Scientist: The target is a universal stress protein from Comamonadaceae, and the sequence may be only one domain of it: MAKVLVPMQPDQPAKTMAAVEAAIRLHRQENAAVHLLSVQSRVNGHVASYFGADELRQLQQKMGREDLADARRQLDAAGVPYTTSMAVGRRADTIALIAREYGCRRVLLGSPPESDVVGTMFGSLADQLRHMIRATGGFEVIGS
The starting design is an 80-residue minibinder: DEKLEEILAYHKENQSSFKSAKDFMRSLQEQILKNGFKQLDFFIGEDSPENAYVPVYDLAPDSDDDNLKVTGARKYKLPQ

The two are predicted to dock like this:
């Protein structure tokens, strides 16, 4: 059974929406299983201690639910089943980890509208993930 | 630092007045940066030993609505 991973990219909602559309198409064409992932950044120990570990964890879980809401709505409207998770860590490392641990052969990033094509000196999320594939393999990246 | 603690205390005491958890965290981060603190005063650094572990929470609908609940929790160790 093919499984695809769709990481949330809340700073790029149009790109995230395109990735979910690609997951819907793969589900319809190949019966692919769809997994949604939200990755939260880890705050430093001083901030964490001030709010309390349990309160911070609950806050980050709530942020993950908020990140997932539009993608879930889109999949529900399309009648496509999915699973969801939320993780705390560095984004590219965490996506690669989850792809391998959950058996997701494909990571769908979507293609942004043309106006969102912005290069950086350090490369895109897609570039970071493709670097990690060379080291450990296990999945491929679809999109940019 | 007394100013950082003022920012943290204000946000903690007023958390329920924010529309969402994301709005709360955005406001907190913006106020920290606006007052001259650095990203590392809020997020951990790349070399922190905490980066070796990734907590992961599986989520599932509580019903057919928009609610999600945690159905599993685990912590993964990143490869060397």
């Amino acid at each position: 059974m093919a499984k695809v991973l769709v990481p949330m990219q809340p700073d790029q909602p149009a790109k995230t929406m395109a990735a979910v559309e690609a997951a819907i198409r793969l589900h319809r064409q190949e019966n692919a299983a769809v997994h949604l992932l939200s990755v939260q950044s880890r705050v430093n120990g001083h901030v964490a201690s001030y709010f309390g570990a349990d309160e911070l964890r609950q806050l980050q879980q709530k942020m993950g639910r908020e990140d997932l809401a539009d993608a879930r709505r889109q999949l529900d409207a399309a009648g496509v089943p999915y699973t969801t998770s939320m993780a705390v860590g560095r984004r590219a490392d965490t996506i690669a980890l989850i792809a391998r641990e959950y058996g997701c052969r494909r990571v769908l990033l979507g293609s942004p509208p043309e106006s969102d094509v912005v290069g950086t000196m350090f490369g895109s999320l897609a570039d970071q993930l493709r670097h990690m594939i060379r080291a450990t393999g296990g999945f491929e990246v679809i999109g940019s | 630092d007394e100013k950082l603690e003022e920012i943290l205390a204000y946000h903690k005491e007023n958390q329920s007045s924010f529309k969402s958890a994301k709005d709360f965290m955005r406001s907190l981060q913006e106020q920290i940066l606006k007052n001259g603190f650095k990203q590392l005063d809020f997020f951990i650094g790349e070399d922190s030993p905490e980066n070796a572990y990734v907590p992961v929470y599986d989520l599932a609908p509580d019903s057919d609505d928009d609610n999600l609940k945690v159905t599993g929790a685990r912590k993964y160790k990143l490869p060397q």
How does it sit?

Colleague: In the model, two binder helices and a strand region share the work. Leu8 and Lys12 on helix 1 meet the target's Tyr50 and Phe51. On helix 2, Phe24, Met25 and Leu28 cover the target's Phe51, Leu59 and Met63, while Lys22 forms a salt bridge with its Asp67. A loop, binder residues 40 to 46, runs along the target's Arg42 to Asn44 and reaches Arg90. Then binder residues Pro55, Tyr57 and Leu59 make backbone hydrogen bonds with the target strand at Val88, Met86 and Thr84. Everything here about binding, structures and outcomes alike, is inferred by computation; none of it has been observed in an experiment.

Scientist: Start with helix 2. What does p.Phe24Tyr do?

Colleague: It is expected to make little difference, so the starting design remains the running best. Phe24 lies against the target's Phe51 and Leu59, and Tyr24 keeps both contacts. Probably the ring matters here more than the added hydroxyl. Nearby, Leu8 and Lys12 lose their contact with Phe51, while Glu5 gains one with His46.

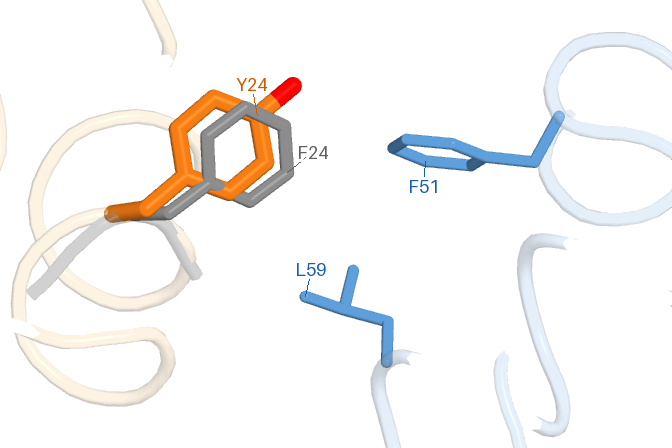
Close-up of p.Phe24Tyr, with the old side chain in gray, the new one in orange and the target's Phe51 and Leu59 in blue. In every panel, a dashed line is a polar contact in that particular model; the discussion ignores those that don't recur across predictions.

Scientist: Next is a triple candidate, p.Phe42Glu + p.Asp66Trp + p.Leu68Gln. Two sites are in loops and the third is on strand 2.

Colleague: Together they are expected to hurt badly, and the running best stands. Phe42 packs against the target's Val43 and Val47, Asp66 makes a backbone hydrogen bond to Arg72, and Leu68 rests on Arg65 and Arg72. All three replacements lose steady contact with the target. A charged Glu42 seems a poor match for two valines, but the candidate can't say which mutation does the most damage.

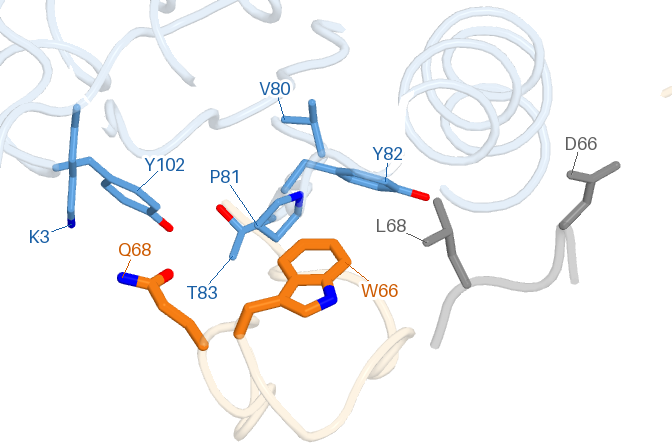
Close-up of p.Leu68Gln and p.Asp66Trp, the old binder laid onto the new pose, with the target's Tyr82, Thr83 and Tyr102 among the residues drawn.

Scientist: And p.Ile44Val + p.Glu46Tyr + p.Asp66Tyr, all in loops?

Colleague: This group, too, is expected to hurt a great deal, so it is dropped. Ile44 loses its paired backbone hydrogen bonds with the target's Arg42. Glu46 had a salt bridge with Arg90; Tyr46 bonds to the backbone of Val88 instead. Losing a negative charge beside an arginine is a likely part of the cost, though the three changes can't be separated.

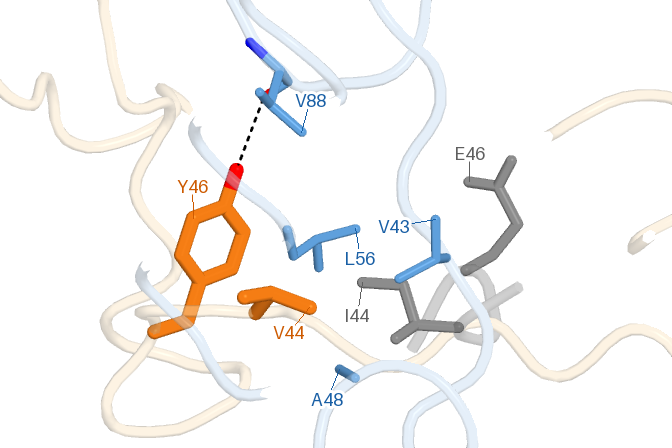
Close-up of p.Ile44Val and p.Glu46Tyr, the old binder laid onto the new pose, with the target's Val43, Ala48, Leu56 and Val88.

Scientist: Now a single mutation on strand 1, p.Pro55Arg.

Colleague: By itself it is expected to hurt severely, and it isn't kept. Pro55 packs on the target's Val88 and shares backbone hydrogen bonds with it. With Arg55 the model can't place the complex reliably, so there are no new contacts to interpret. A long, charged side chain may simply suit that valine poorly.

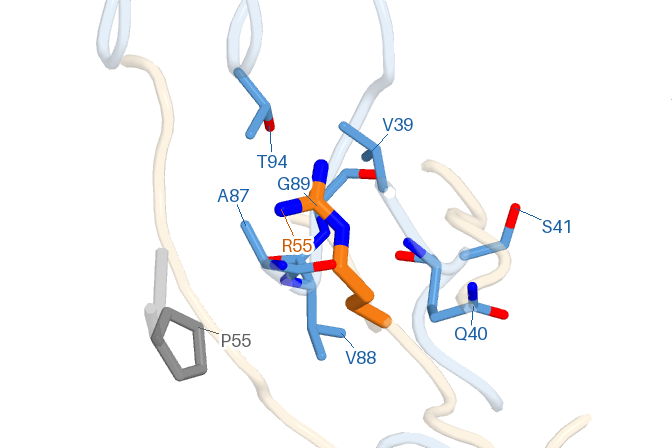
Close-up of p.Pro55Arg, the variant laid onto the earlier design's pose, with the target's Ala87, Val88 and Thr94 among the residues drawn.

Scientist: What about p.Met25His + p.Pro61Leu + p.Leu68Phe?

Colleague: The combination is expected to hurt, so the running best is unchanged. On helix 2, His25 keeps the target's Met63 but loses Leu59, perhaps because it is more polar than methionine. Leu61 reaches the target's Tyr82, and Phe68 holds Arg65 and Arg72 while adding Leu68. Those gains don't rescue the design, and backbone bonds from Leu40 and Ile44 disappear.

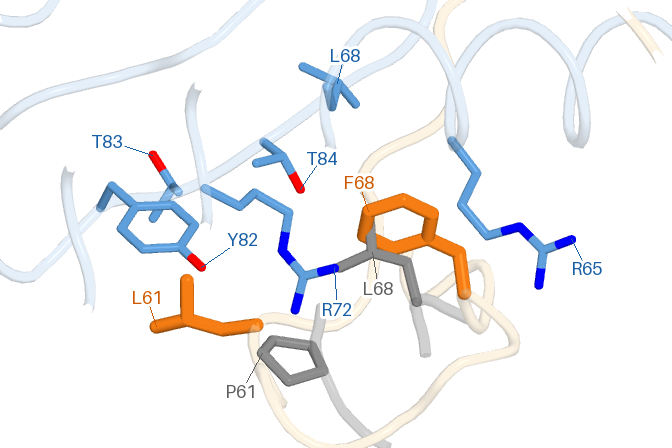
Close-up of p.Leu68Phe and p.Pro61Leu, with the target's Arg65, Leu68, Arg72 and Tyr82 among the residues drawn.

Scientist: On helix 1, how does p.Leu8Gly fare?

Colleague: That one is expected to hurt, and it goes no further. Leu8 covers the target's Tyr50 and Phe51; Gly8 has no side chain to do so and only grazes Tyr50. The lost greasy surface is the probable reason. Leu4 and Glu5 pick up contacts with His46 and Tyr50, evidently without making up for it.

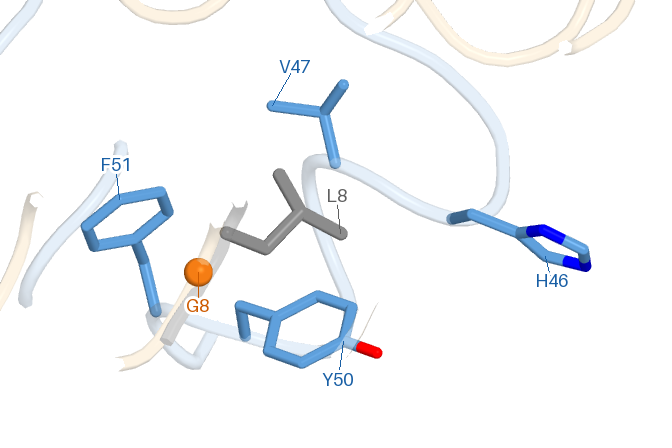
Close-up of p.Leu8Gly, with the target's His46, Val47, Tyr50 and Phe51.

Scientist: Then p.Lys12Glu + p.Val54Phe + p.Tyr57Phe, one on helix 1 and two on strand 1?

Colleague: As a set they are expected to hurt heavily, leaving the running best in place. Lys12 bonds to the backbone of the target's Tyr50, Val54 packs on Thr94 and Leu97, and Tyr57 packs on Arg57 and Met86. The new complex isn't modelled with any confidence. Reversing the charge at Lys12, near the target's Glu55, is one plausible problem, but nothing here isolates it.

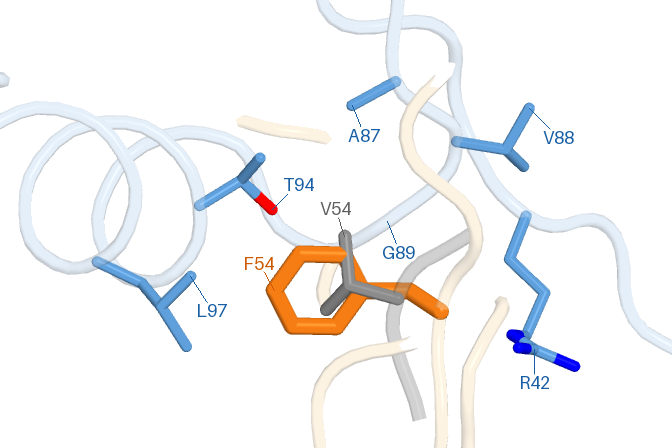
Close-up of p.Val54Phe, with the target's Arg42, Val88, Thr94 and Leu97 among the residues drawn.

Scientist: Consider p.Lys22Arg + p.Asn51Tyr + p.Asp66Tyr.

Colleague: Expect a large loss; the trio is expected to hurt, and it is set aside. Lys22 sits among the target's Met63, Glu66 and Asp67, Asn51 touches Arg90, and Asp66 bonds through its backbone to Arg72. The model offers no dependable new pose. Arg22 would keep the positive charge, so charge at that site doesn't obviously explain the result. The cause stays open.

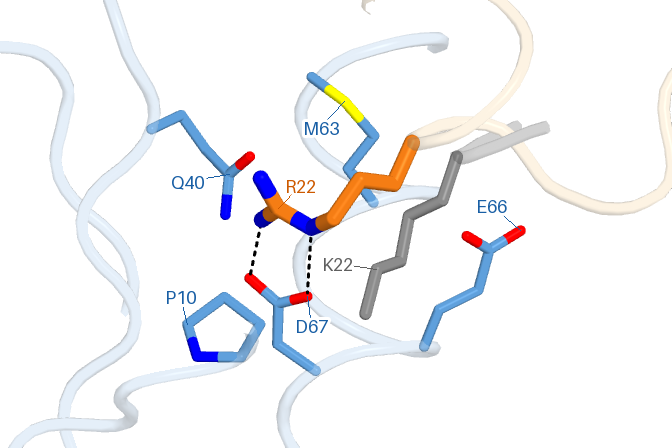
Close-up of p.Lys22Arg, with the target's Met63, Glu66 and Asp67 among the residues drawn.

Scientist: Back to helix 2, this time with p.Met25Ser alone.

Colleague: It is expected to hurt, so Met25 stays. Ser25 still touches the target's Met63 but gives up Leu59, the same contact that is missing with His25. A small, polar side chain probably covers this greasy patch less well. Some loop hydrogen bonds to Asn44 vanish as well.

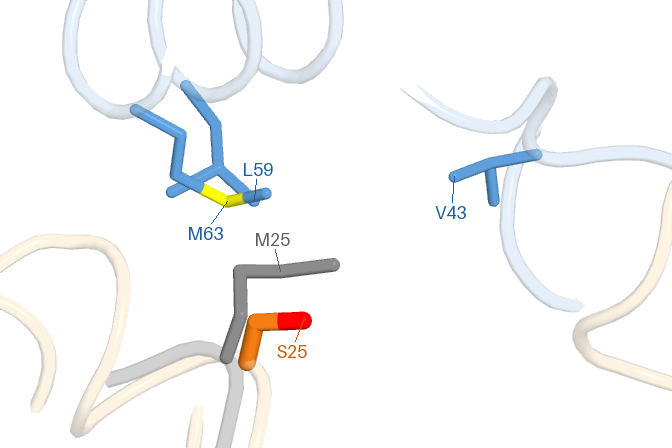
Close-up of p.Met25Ser, with the target's Val43, Leu59 and Met63.

Scientist: How about p.Ser20Lys + p.Asn51Ala + p.Leu68Met?

Colleague: The three are expected to hurt, and the running best holds. Ser20 does little to begin with, and Lys20 finds no steady partner. Ala51 loses the target's Arg90. Met68 keeps both arginines, Arg65 and Arg72, but not the backbone hydrogen bond to Arg65. The whole pose also shifts, which makes it unsafe to blame any one site.

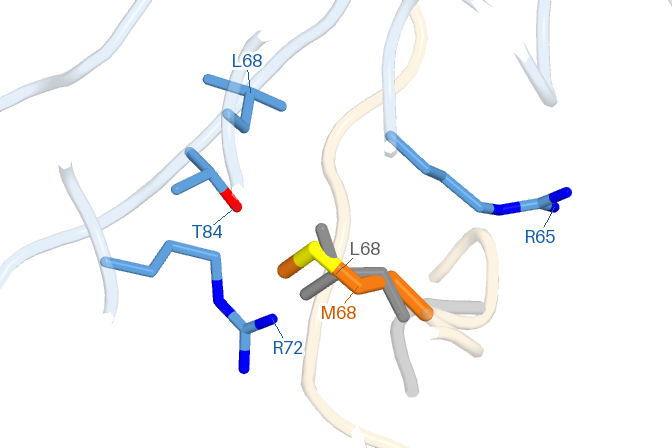
Close-up of p.Leu68Met, with the target's Arg65, Leu68, Arg72 and Thr84.

Scientist: And p.Ser20Val + p.Glu50Ala + p.Pro79Lys, at three loop positions?

Colleague: They are expected to hurt, so none is adopted. That is hard to explain locally: Ser20 and Glu50 only brush the target, Pro79 has no steady contact, and the replacements do no better. The visible losses are elsewhere, where Leu8 and Lys12 come away from the target's Phe51. The contacts don't show why.

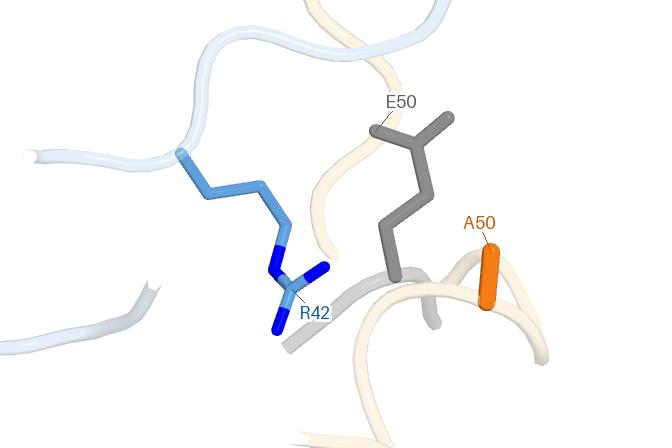
Close-up of p.Glu50Ala, with the target's Arg42.

Scientist: What does p.Glu5Lys do on helix 1?

Colleague: It is expected to be neutral, and the running best doesn't change. Glu5 only skims the target's His46 and Tyr50, whereas Lys5 settles on Tyr50. Reversing the charge matters little, presumably because the site contributes little.

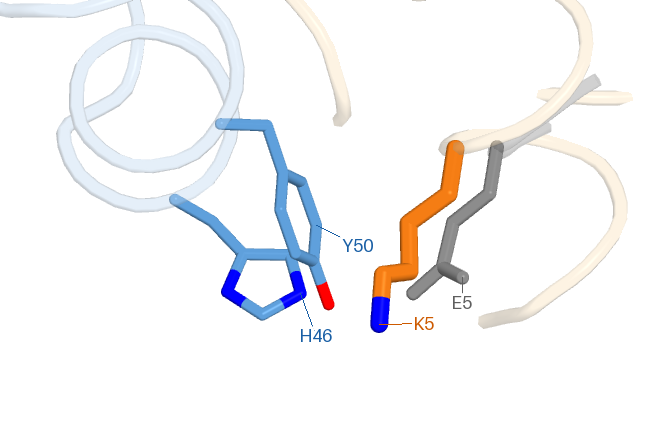
Close-up of p.Glu5Lys, with the target's His46 and Tyr50.

Scientist: Next, p.Leu8Phe + p.Ala21His + p.Leu78Glu.

Colleague: The prediction is a steep drop: this candidate is expected to hurt and is rejected. Leu8 covers Tyr50 and Phe51, Ala21 fits against the target's Lys62 and Met63, and Leu78 packs on Asp93 and Leu97. No trustworthy pose replaces these contacts. Glu78 would put a negative charge beside Asp93, a likely clash of charges, but the other two changes may matter as much.

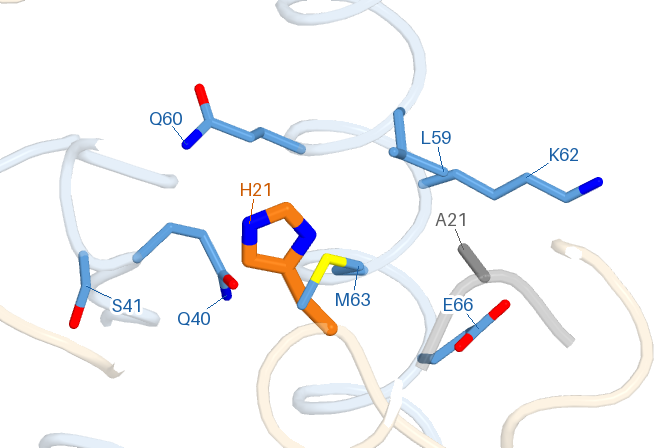
Close-up of p.Ala21His, the variant laid onto the earlier design's pose, with the target's Lys62, Met63 and Glu66 among the residues drawn.

Scientist: On strand 1, does p.Tyr53Trp change anything?

Colleague: Hardly; it is expected neither to help nor to hurt, and Tyr53 is retained. The contact with the target's Arg42 is a hydrogen bond from the binder's backbone, and it survives. That probably explains why the side chain can be swapped.

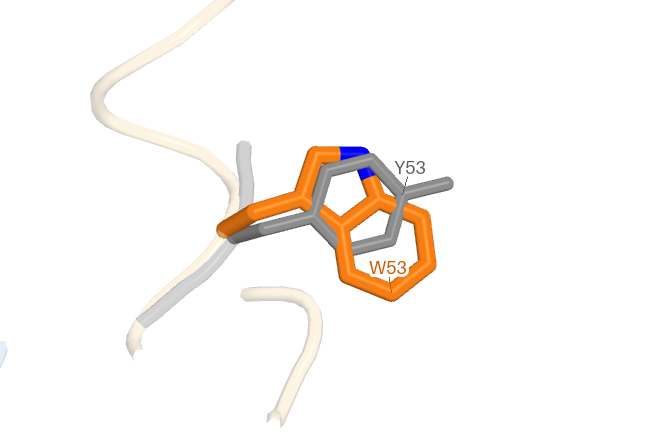
Close-up of p.Tyr53Trp, with no target residue close enough to be drawn.

Scientist: And p.Phe43Tyr, in the loop?

Colleague: This mutation is expected to help, and it becomes the running best. Phe43 packs on the target's Ser41 and Val43, and Tyr43 does the same. The listed contacts therefore don't account for the gain. A hydroxyl may be more comfortable in a partly polar setting, but that is a guess.

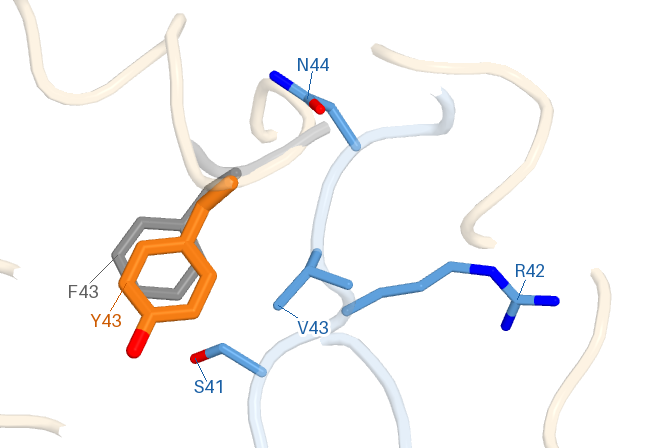
Close-up of p.Phe43Tyr, with the target's Ser41, Arg42, Val43 and Asn44.

Scientist: With Tyr43 in place, try p.Phe42Lys + p.Tyr57Lys + p.Val70Thr.

Colleague: The group is expected to hurt strongly, so the Tyr43 design stays in front. Phe42 packs on the target's valines, Tyr57 on Arg57 and Met86, and Val70 on Gln61. The model loses its confident placement. Lys57 would bring positive charge up to Arg57, which looks unfavorable, though the mutations aren't tested apart.

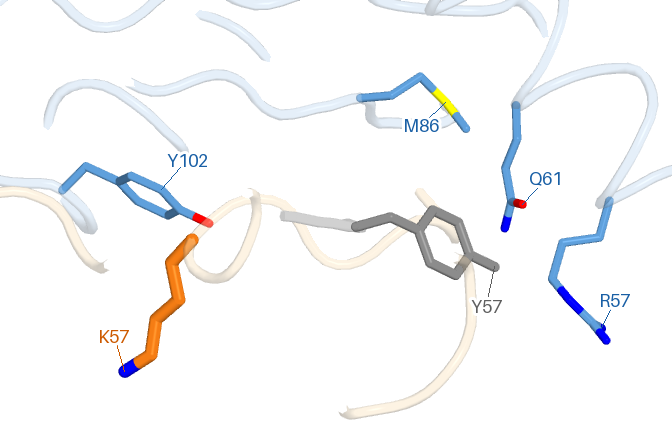
Close-up of p.Tyr57Lys, the variant laid onto the earlier design's pose, with the target's Arg57, Gln61, Met86 and Tyr102.

Scientist: Now p.Ala9Val + p.Lys12Tyr + p.Leu59Gln.

Colleague: Again a large setback: the trio is expected to hurt and isn't carried forward. Ala9 barely meets the target's Tyr50, Lys12 bonds to that residue's backbone, and Leu59 packs on Thr84 and Ser85 at the target strand. The resulting pose is too uncertain to read. Swapping greasy Leu59 for polar Gln59 may contribute, but so may the loss of Lys12.

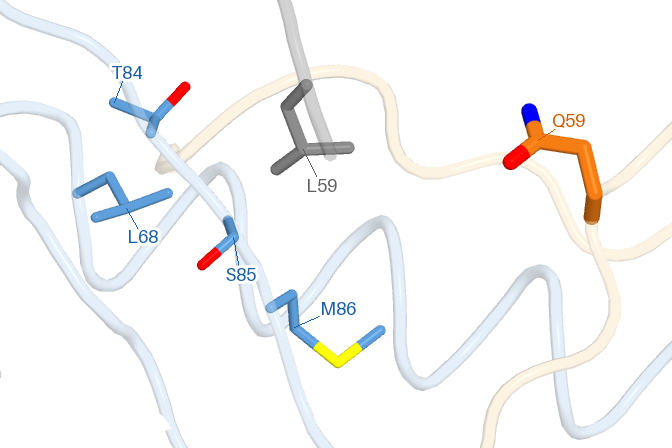
Close-up of p.Leu59Gln, the variant laid onto the earlier design's pose, with the target's Leu68, Thr84, Ser85 and Met86.

Scientist: What of p.Leu40Ser + p.Leu59Phe + p.Arg74Lys?

Colleague: Together they are expected to help, and all three join Tyr43 in the new running best. Ser40 keeps its backbone hydrogen bond to the target's Asn44. Phe59 retains the strand bonds at Thr84 and spreads over Gln61, Arg65, Leu68 and Met86 as well. Lys74 gains a hydrogen bond to Tyr102. The larger aromatic surface of Phe59 is the most visible change, but the credit belongs to the set.

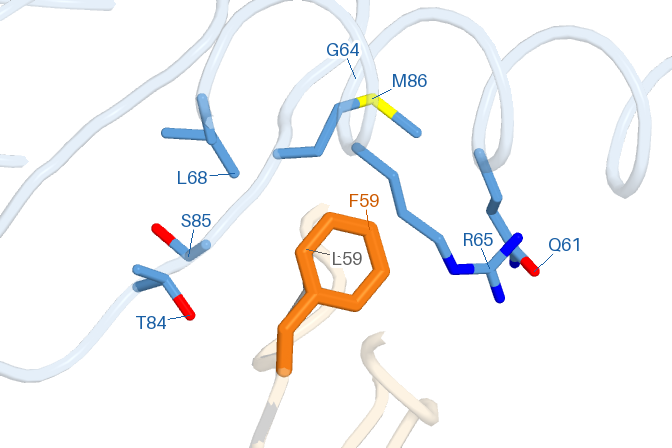
Close-up of p.Leu59Phe, with the target's Gln61, Arg65, Leu68 and Met86 among the residues drawn.

Scientist: From there, p.Glu5Asp + p.Ile44Ala + p.Pro55Tyr?

Colleague: The net effect is expected to be negligible, so the running best keeps its own residues. Asp5 still bonds to the target's His46, Ala44 keeps its paired backbone bonds with Arg42, and Tyr55 keeps those with Val88 while touching Arg42. Preserving the backbone pairing probably softens the changes. Lys74 does lose its bond to Tyr102.

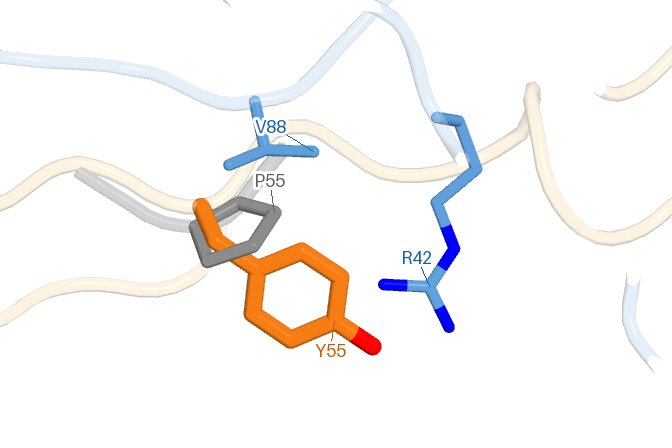
Close-up of p.Pro55Tyr, with the target's Arg42 and Val88.

Scientist: Which design is best overall, then?

Colleague: The one carrying p.Leu40Ser + p.Phe43Tyr + p.Leu59Phe + p.Arg74Lys. It is predicted to be far better than the start, with a confidently modelled interface: DEKLEEILAYHKENQSSFKSAKDFMRSLQEQILKNGFKQSDFYIGEDSPENAYVPVYDFAPDSDDDNLKVTGAKKYKLPQ

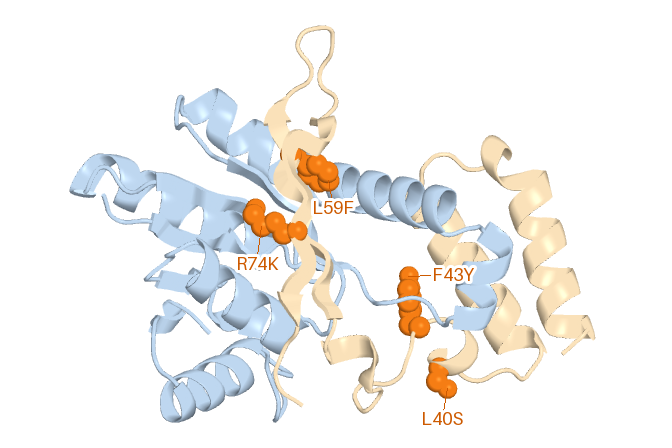
The whole final complex, with the target in pale blue, the binder in pale orange and the side chains that differ from the start as orange spheres.

Scientist: So what does this target want from a binder?

Colleague: The predictions favor greasy side chains on the helices: leucine at 8, an aromatic ring at 24 and methionine at 25, set against the target's Tyr50, Phe51, Leu59 and Met63. Glycine at 8 and serine at 25 are each expected to hurt on their own. On strand 1, they favor keeping the backbone bonds to Thr84, Met86 and Val88. Arginine at 55 is harmful alone, while tyrosine there is tolerated in a group. At 59, phenylalanine appears in a winning set and glutamine in a losing one, which suggests a large, greasy residue but doesn't prove it.

In the loop, tyrosine at 43 is the one gain traced to a single mutation. Charged residues at 42 appear only in failing groups, as do replacements for Lys12, Lys22, Glu46, Tyr57, Asp66 and Leu68, so keeping the originals is the cautious choice. Positions 5, 24 and 53 have room for the swaps described. Above all, the predictions advise against putting charge or polarity where the target is greasy, and against like charges facing each other.